The target is an antitoxin from Frigoribacterium.

Target sequence: MSKKIDAALKTLVKALEHHGEVMGDRPLSAKKAGRATERVRQAAAEYTLVVADKTGQPNPFVDFLDPETVRSLRGERDAIAAKKGTGSTEPSSSS

Starting binder: MDEEFEILENILSFLYKEGKISEKIIQSVISSFFFLSSGGSISEEDVLSYARRFLERIKKQLERN

Predicted structure:
């Protein structure tokens, strides 16, 4: 593993750890959350640039999960949101 | 927000495959992001349950390959 790739990866992992800490704090600060999210975006972008420079591979975060997995996870998130929605109104009853 | 969530899921899954991120961090990040995007309307228990299912789904995909 390239030292530049490893360094960029560590920065991304630290940004994710910080993001988890910020989002777990109570009360949640929108300003801190925004900064933490931006730090993750910047670290991810830098990682993709270093990987492309060192390996010639494009962005490794695109299409890593197969479409069936992505769709299934989206469905699980939607089910949880529907469970916690106010009232039992089903706006998509048109099926 | 679904696009940002899918991007995050891809990043975490890649890092997990590389052995660079622990399951605890993945669960923390996923549950926190889901909780925030919902505006706090869903319980922490439900977001933690989703985070565990996310990990199971990743493991199944990686084992299948």

All structures and outcomes here are computed, so each verdict describes the predicted quality of an interface and none rests on an experiment.

## Variant 1

The binder substitutions I25R + F54I are disfavored by the calculation, and the starting binder remains the working design. In helix 2, I25 rests against target E17, whereas arginine only grazes target L16, E17 and G20, forming no salt bridge. In helix 3, I54 keeps the phenylalanine's contact with target L73, but binder Y50 loses its own. Looser packing at either site could be responsible.

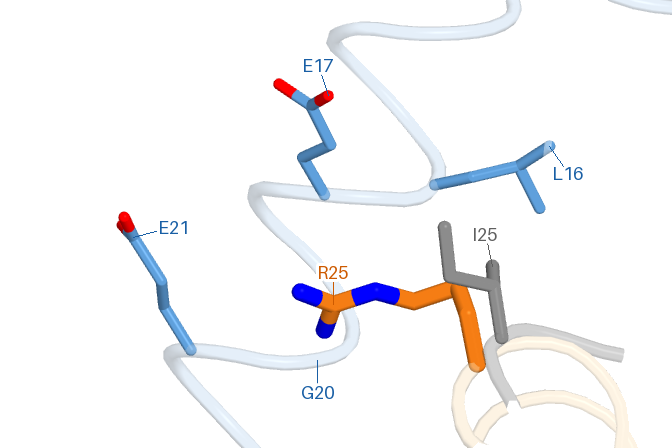
I25R beside target L16, E17, G20 and E21, with the old side chain gray, the new one orange and target residues blue. Each close-up shows one of several predicted models, with close polar atoms joined by dashes; only those that persist from model to model count as bonds in the text.

## Variant 2

F14L + K24R + F34Y is favored by the calculation and becomes the working design. In helix 1, L14 keeps target F61 and F64 while giving up target Y47 and P60. In helix 2, Y34 lies against target R77 and I80 as phenylalanine did, and position 24 has no steady partner before or after.

Elsewhere, binder S28 and S32 gain hydrogen bonds to target H19 and binder L36 meets target T37, while binder D2 loses its salt bridges. The smaller leucine may let the helices settle better, but no single substitution can take the credit.

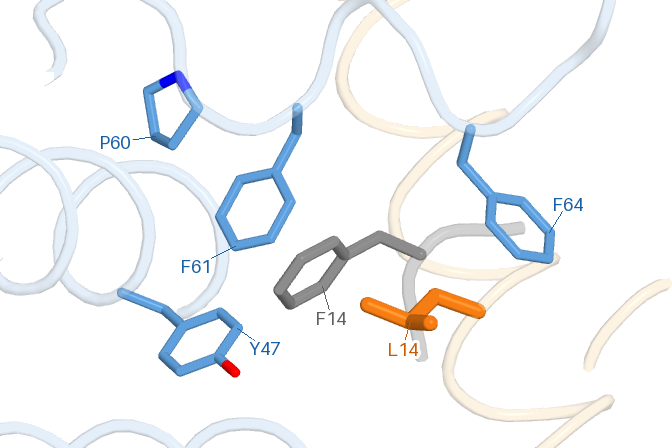
F14L with target Y47, P60, F61 and F64.

## Variant 3

The calculation strongly disfavors I58W + Q61W, both in helix 3. Binder Q61 hydrogen-bonds to target T69 and to the backbone of target F64 and D66. Tryptophan covers the same loop without these bonds, probably because it cannot replace an amide that both donates and accepts them. W58 only brushes target L65, where isoleucine was well seated, and binder E6 and E9 lose their salt bridges to target R77.

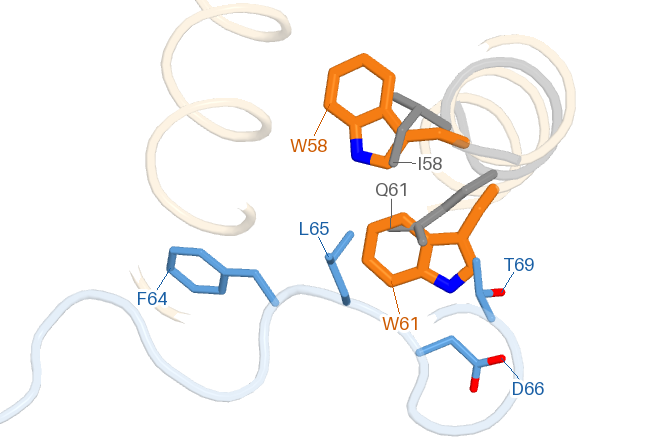
Q61W and I58W near target F64, L65, D66 and T69.

## Variant 4

L8F + L14K + F33L is disfavored. In helix 1, F8 makes fuller contact with target V40 and reaches target R41, but in helix 2, L33 lets go of those same residues and keeps only target T37. K14 still touches target F61 and F64, now bringing a charge to their nonpolar rings. That mismatch, or the lost ring at 33, may outweigh the new packing at 8.

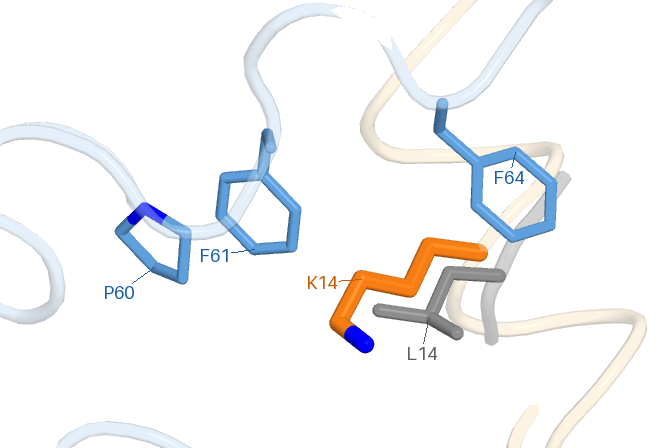
L14K beside target P60, F61 and F64.

## Variant 5

With I25K + R64S, the design is strongly disfavored. Binder I25 lies against target L16 and E17, while lysine merely skims E17. Near the end of helix 3, serine removes the salt bridge from binder R64 to target D66. Either loss could matter. As with arginine earlier, a positive charge at 25 seems a poor trade for nonpolar packing, even beside a glutamate.

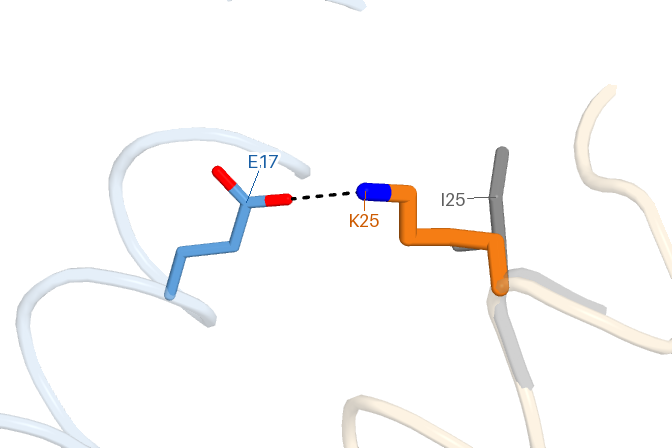
I25K near target E17, with the old binder laid onto the new pose.

## Variant 6

V29E + L36S is heavily disfavored by the calculation. The binder cannot be placed reliably, so its new contacts are unknown. In the working design, these helix 2 residues both meet the target: V29 at target L16 and H19, and L36 at target T37. Burying a carboxylate usually costs it favorable contact with water, and serine offers little nonpolar surface. Both effects may contribute.

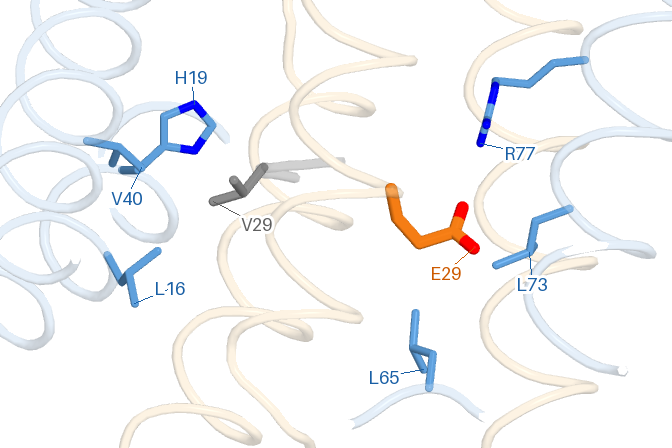
V29E laid onto the earlier design's pose, with target residues including L16, H19 and V40.

## Variant 7

The calculation strongly disfavors F33W + F54L. W33 retains target T37, V40 and R41, and L54 retains target L73, so the direct contacts do not explain the result. Elsewhere, binder D2 regains salt bridges, while binder E6 loses its bridge to target R77 and binder S28 its hydrogen bond to target H19. The changed side-chain volumes may shift the overall fit.

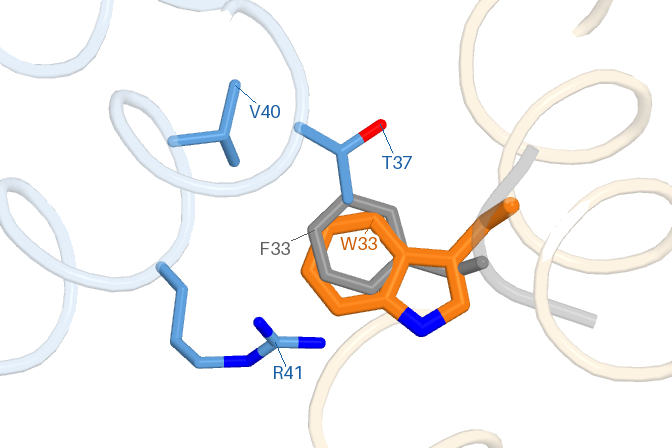
F33W with target T37, V40 and R41.

## Variant 8

L14F + Y50F + L62P is disfavored relative to the working design. F14 touches the same target phenylalanines as leucine. In helix 3, removing the hydroxyl of Y50 removes its hydrogen bond and packing with target R77, although the ring stays on target L73 and E76. P62 loses a light contact with target F64, and proline may also fray the helix end. These effects cannot be separated here.

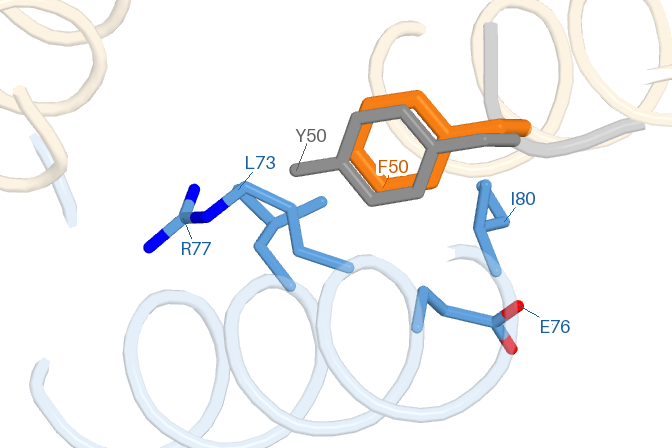
Y50F among target L73, E76, R77 and I80.

## Variant 9

The calculation is essentially indifferent to V29T + Y34F + I58L, and the working design stays as it is. Threonine, branched like valine, keeps target L16 but loses target H19. F34 preserves the contacts with target R77 and I80, suggesting that the hydroxyl is dispensable there. L58 sits only lightly on target F64 and L65. These conservative changes seem tolerated, although opposing effects could be cancelling.

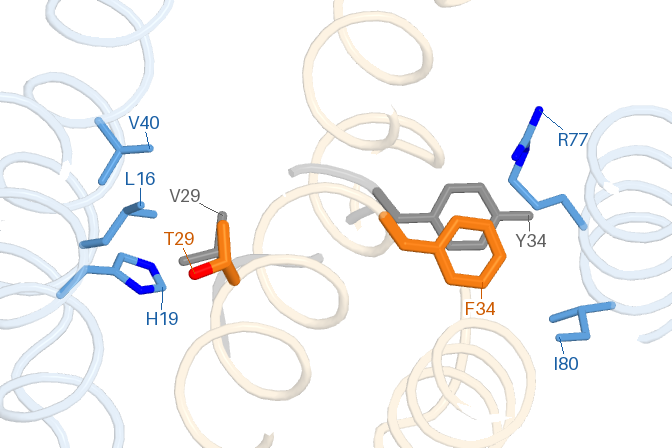
V29T and Y34F with target L16, H19, V40, R77 and I80.

## Variant 10

N10Y + I11L, in helix 1, is disfavored. Binder N10 hydrogen-bonds to the backbone of target F64 and L65. Tyrosine spreads over target N59, F61, V62 and L65 but forms neither bond. L11 keeps target F61 and adds target L12, A44 and Y47. The broader packing apparently fails to compensate for the lost bonds to the loop's backbone.

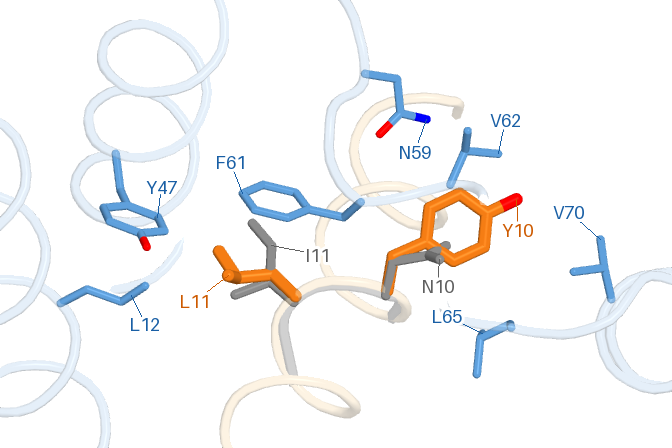
N10Y and I11L near target L12, Y47, N59, F61, V62 and L65.

## Variant 11

The calculation disfavors F5V + I58V. In helix 1, V5 still meets target R77, but has no aromatic face to offer the arginine. V58 retains only a faint contact with target L65, and binder S32 loses its hydrogen bond to target H19. A similarly faint contact at 58 is tolerated in variant 9, which points tentatively to the missing ring at 5.

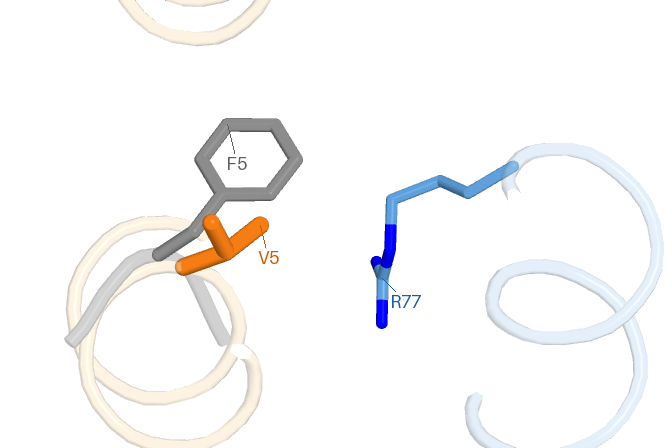
F5V beside target R77.

## Variant 12

E4Q + R57Q is strongly disfavored. Glutamine has nearly the shape of binder E4 but no charge, and the salt bridge from helix 1 to target R41 dwindles to a glancing contact. In helix 3, R57 hydrogen-bonds to target S72, whereas Q57 lies against target L73 instead. Binder S28 also loses its bond to target H19. The loss of these polar interactions is a plausible cause.

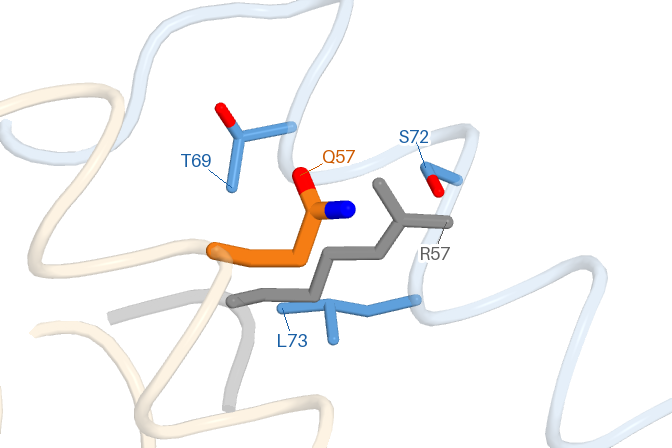
R57Q with target T69, S72 and L73.

## Variant 13

The calculation favors D2Y + S13Y, and both substitutions enter the working design. In the binder's opening loop, D2 has no steady partner, while Y2 reaches target V62. In helix 1, Y13 meets target F64 and L65 as serine did, but with a large ring. Better coverage of this nonpolar loop may outweigh the packing that binder N10 and K17 lose with target F64, though neither tyrosine is tested alone.

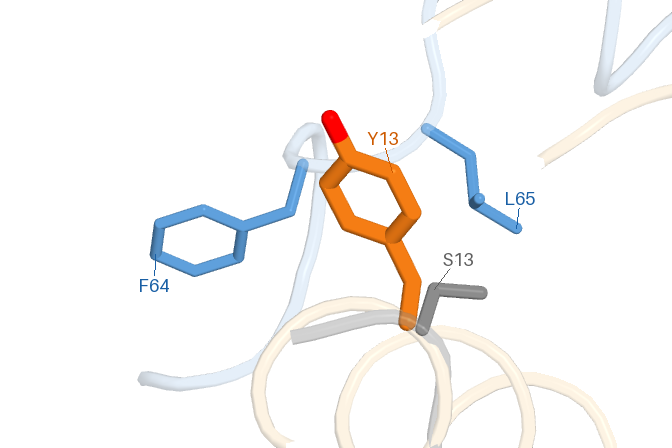
S13Y beside target F64 and L65.

## Variant 14

Against the updated working design, N10Y + S32T is strongly disfavored. Y10 keeps the asparagine's packing with target F61, V62 and L65, but again forfeits the backbone hydrogen bonds. In helix 2, T32 touches target H19 without the bond that serine makes. Both substitutions keep their neighbors and lose a directional interaction, suggesting that closeness alone is insufficient.

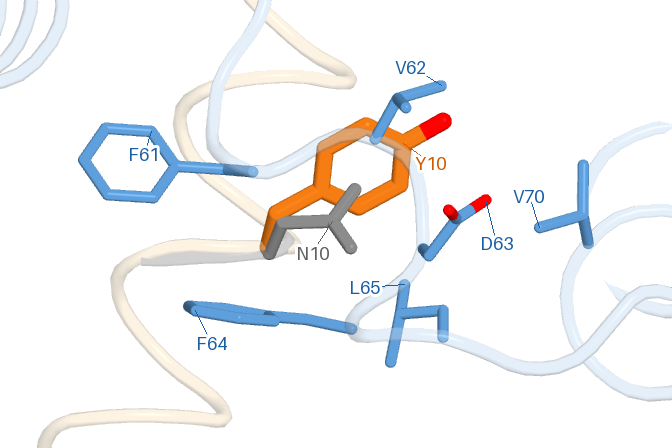
N10Y with target F61, V62, D63, F64 and L65.

## Variant 15

N10Y + I11L + L14F is disfavored by a wide margin. Y10 once more lacks the bonds to the target backbone. L11 extends to target A44 and Y47, while F14 loses target F61 and keeps only target F64. Every variant containing N10Y has been disfavored, which implicates the lost hydrogen bonds, although other substitutions always accompany it.

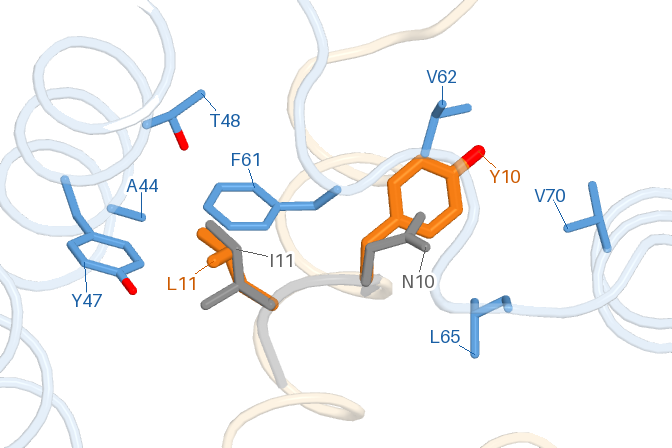
N10Y and I11L among target A44, Y47, F61, V62 and L65.

## Variant 16

The calculation heavily disfavors Y2V + F33Q + L36N. V2 no longer reaches target V62. Q33 exchanges the ring's contacts with target T37, V40 and R41 for a hydrogen bond to the T37 backbone, and N36 only grazes that threonine. Polar amides appear to be poor replacements for the nonpolar side chains along this target helix, though the lost tyrosine may share the blame.

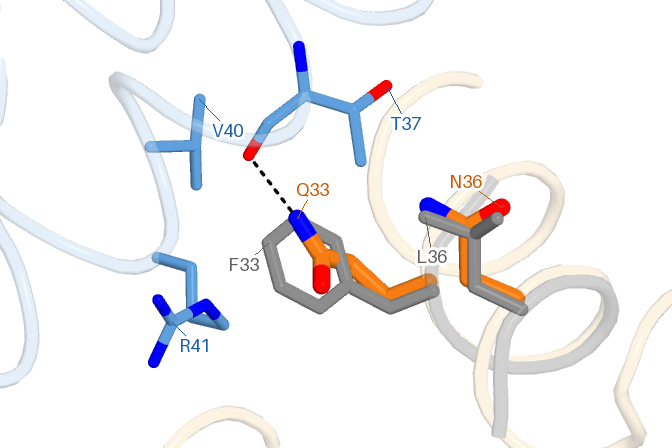
F33Q and L36N beside target T37, V40 and R41.

## Variant 17

I11N + Y50F + R53Q is strongly disfavored. No reliable arrangement of the complex emerges, so only the old contacts offer clues. Binder I11 rests on target F61, binder Y50 hydrogen-bonds to target R77, and binder R53 forms a salt bridge with target E76. The substitutions remove the nonpolar surface, hydroxyl and charge behind these interactions, and the losses probably add up.

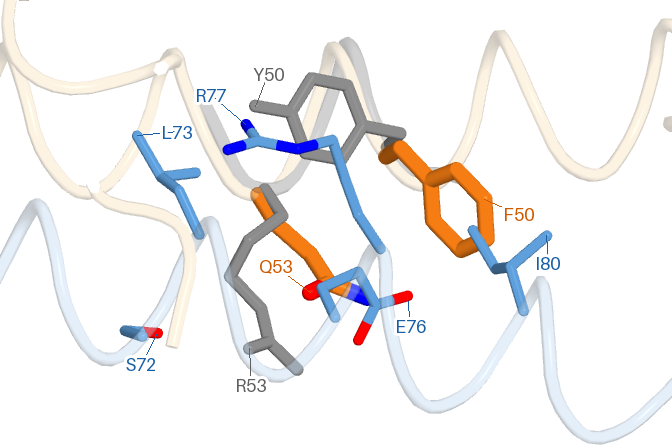
Y50F and R53Q laid onto the earlier design's pose, with target S72, L73, E76, R77 and I80.

## The resulting design

The best design is variant 13, carrying D2Y + S13Y + F14L + K24R + F34Y. The calculation strongly favors it over the starting binder and predicts its interface with confidence.

Final sequence: MYEEFEILENILYLLYKEGKISERIIQSVISSFYFLSSGGSISEEDVLSYARRFLERIKKQLERN

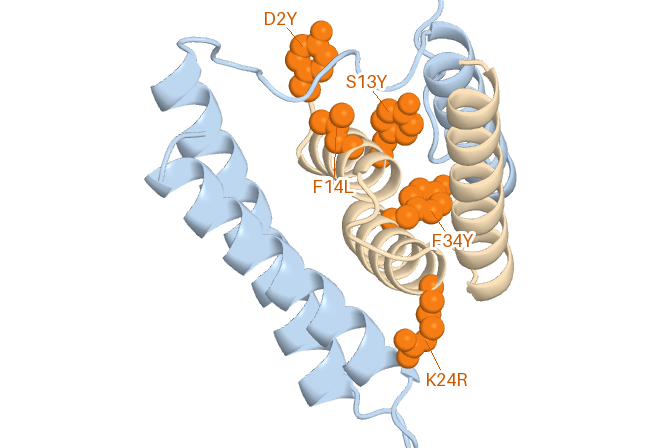
The whole final complex, with the target pale blue, the binder pale orange and side chains that differ from the start as orange spheres.

## What this target wants from a binder

Because substitutions always come in groups, preferences at individual positions are inferences. At the target loop from F61 to D66, the predictions favor nonpolar coverage together with backbone hydrogen bonds. Binder Y2, I11, Y13 and L14 supply the coverage, and the amides of binder N10 and Q61 supply the bonds.

Along binder helix 2, they favor compact, uncharged side chains at 25 and 29 against target L16, and serines at 28 and 32 for target H19. Binder F33 suits the patch formed by target T37, V40 and R41, supported by binder L36. Either phenylalanine or tyrosine appears acceptable at 34.

Around target L73 and R77, the favored designs keep aromatic residues at binder 5, 50 and 54, including the hydroxyl of Y50. They also keep matched polar partners: binder E4 with target R41, binder E6 and E9 with target R77, binder R53 with target E76, and binder R57 with target S72.

The predictions argue against charges at binder 14, 25 and 29, polar replacements at 11, 33 and 36, resizing the rings at 33 and 54, and neutralizing salt bridges. Added aromatic bulk is favored at 2 and 13, where it displaces no hydrogen bond to the target, and is best avoided at 10 and 61, where it does.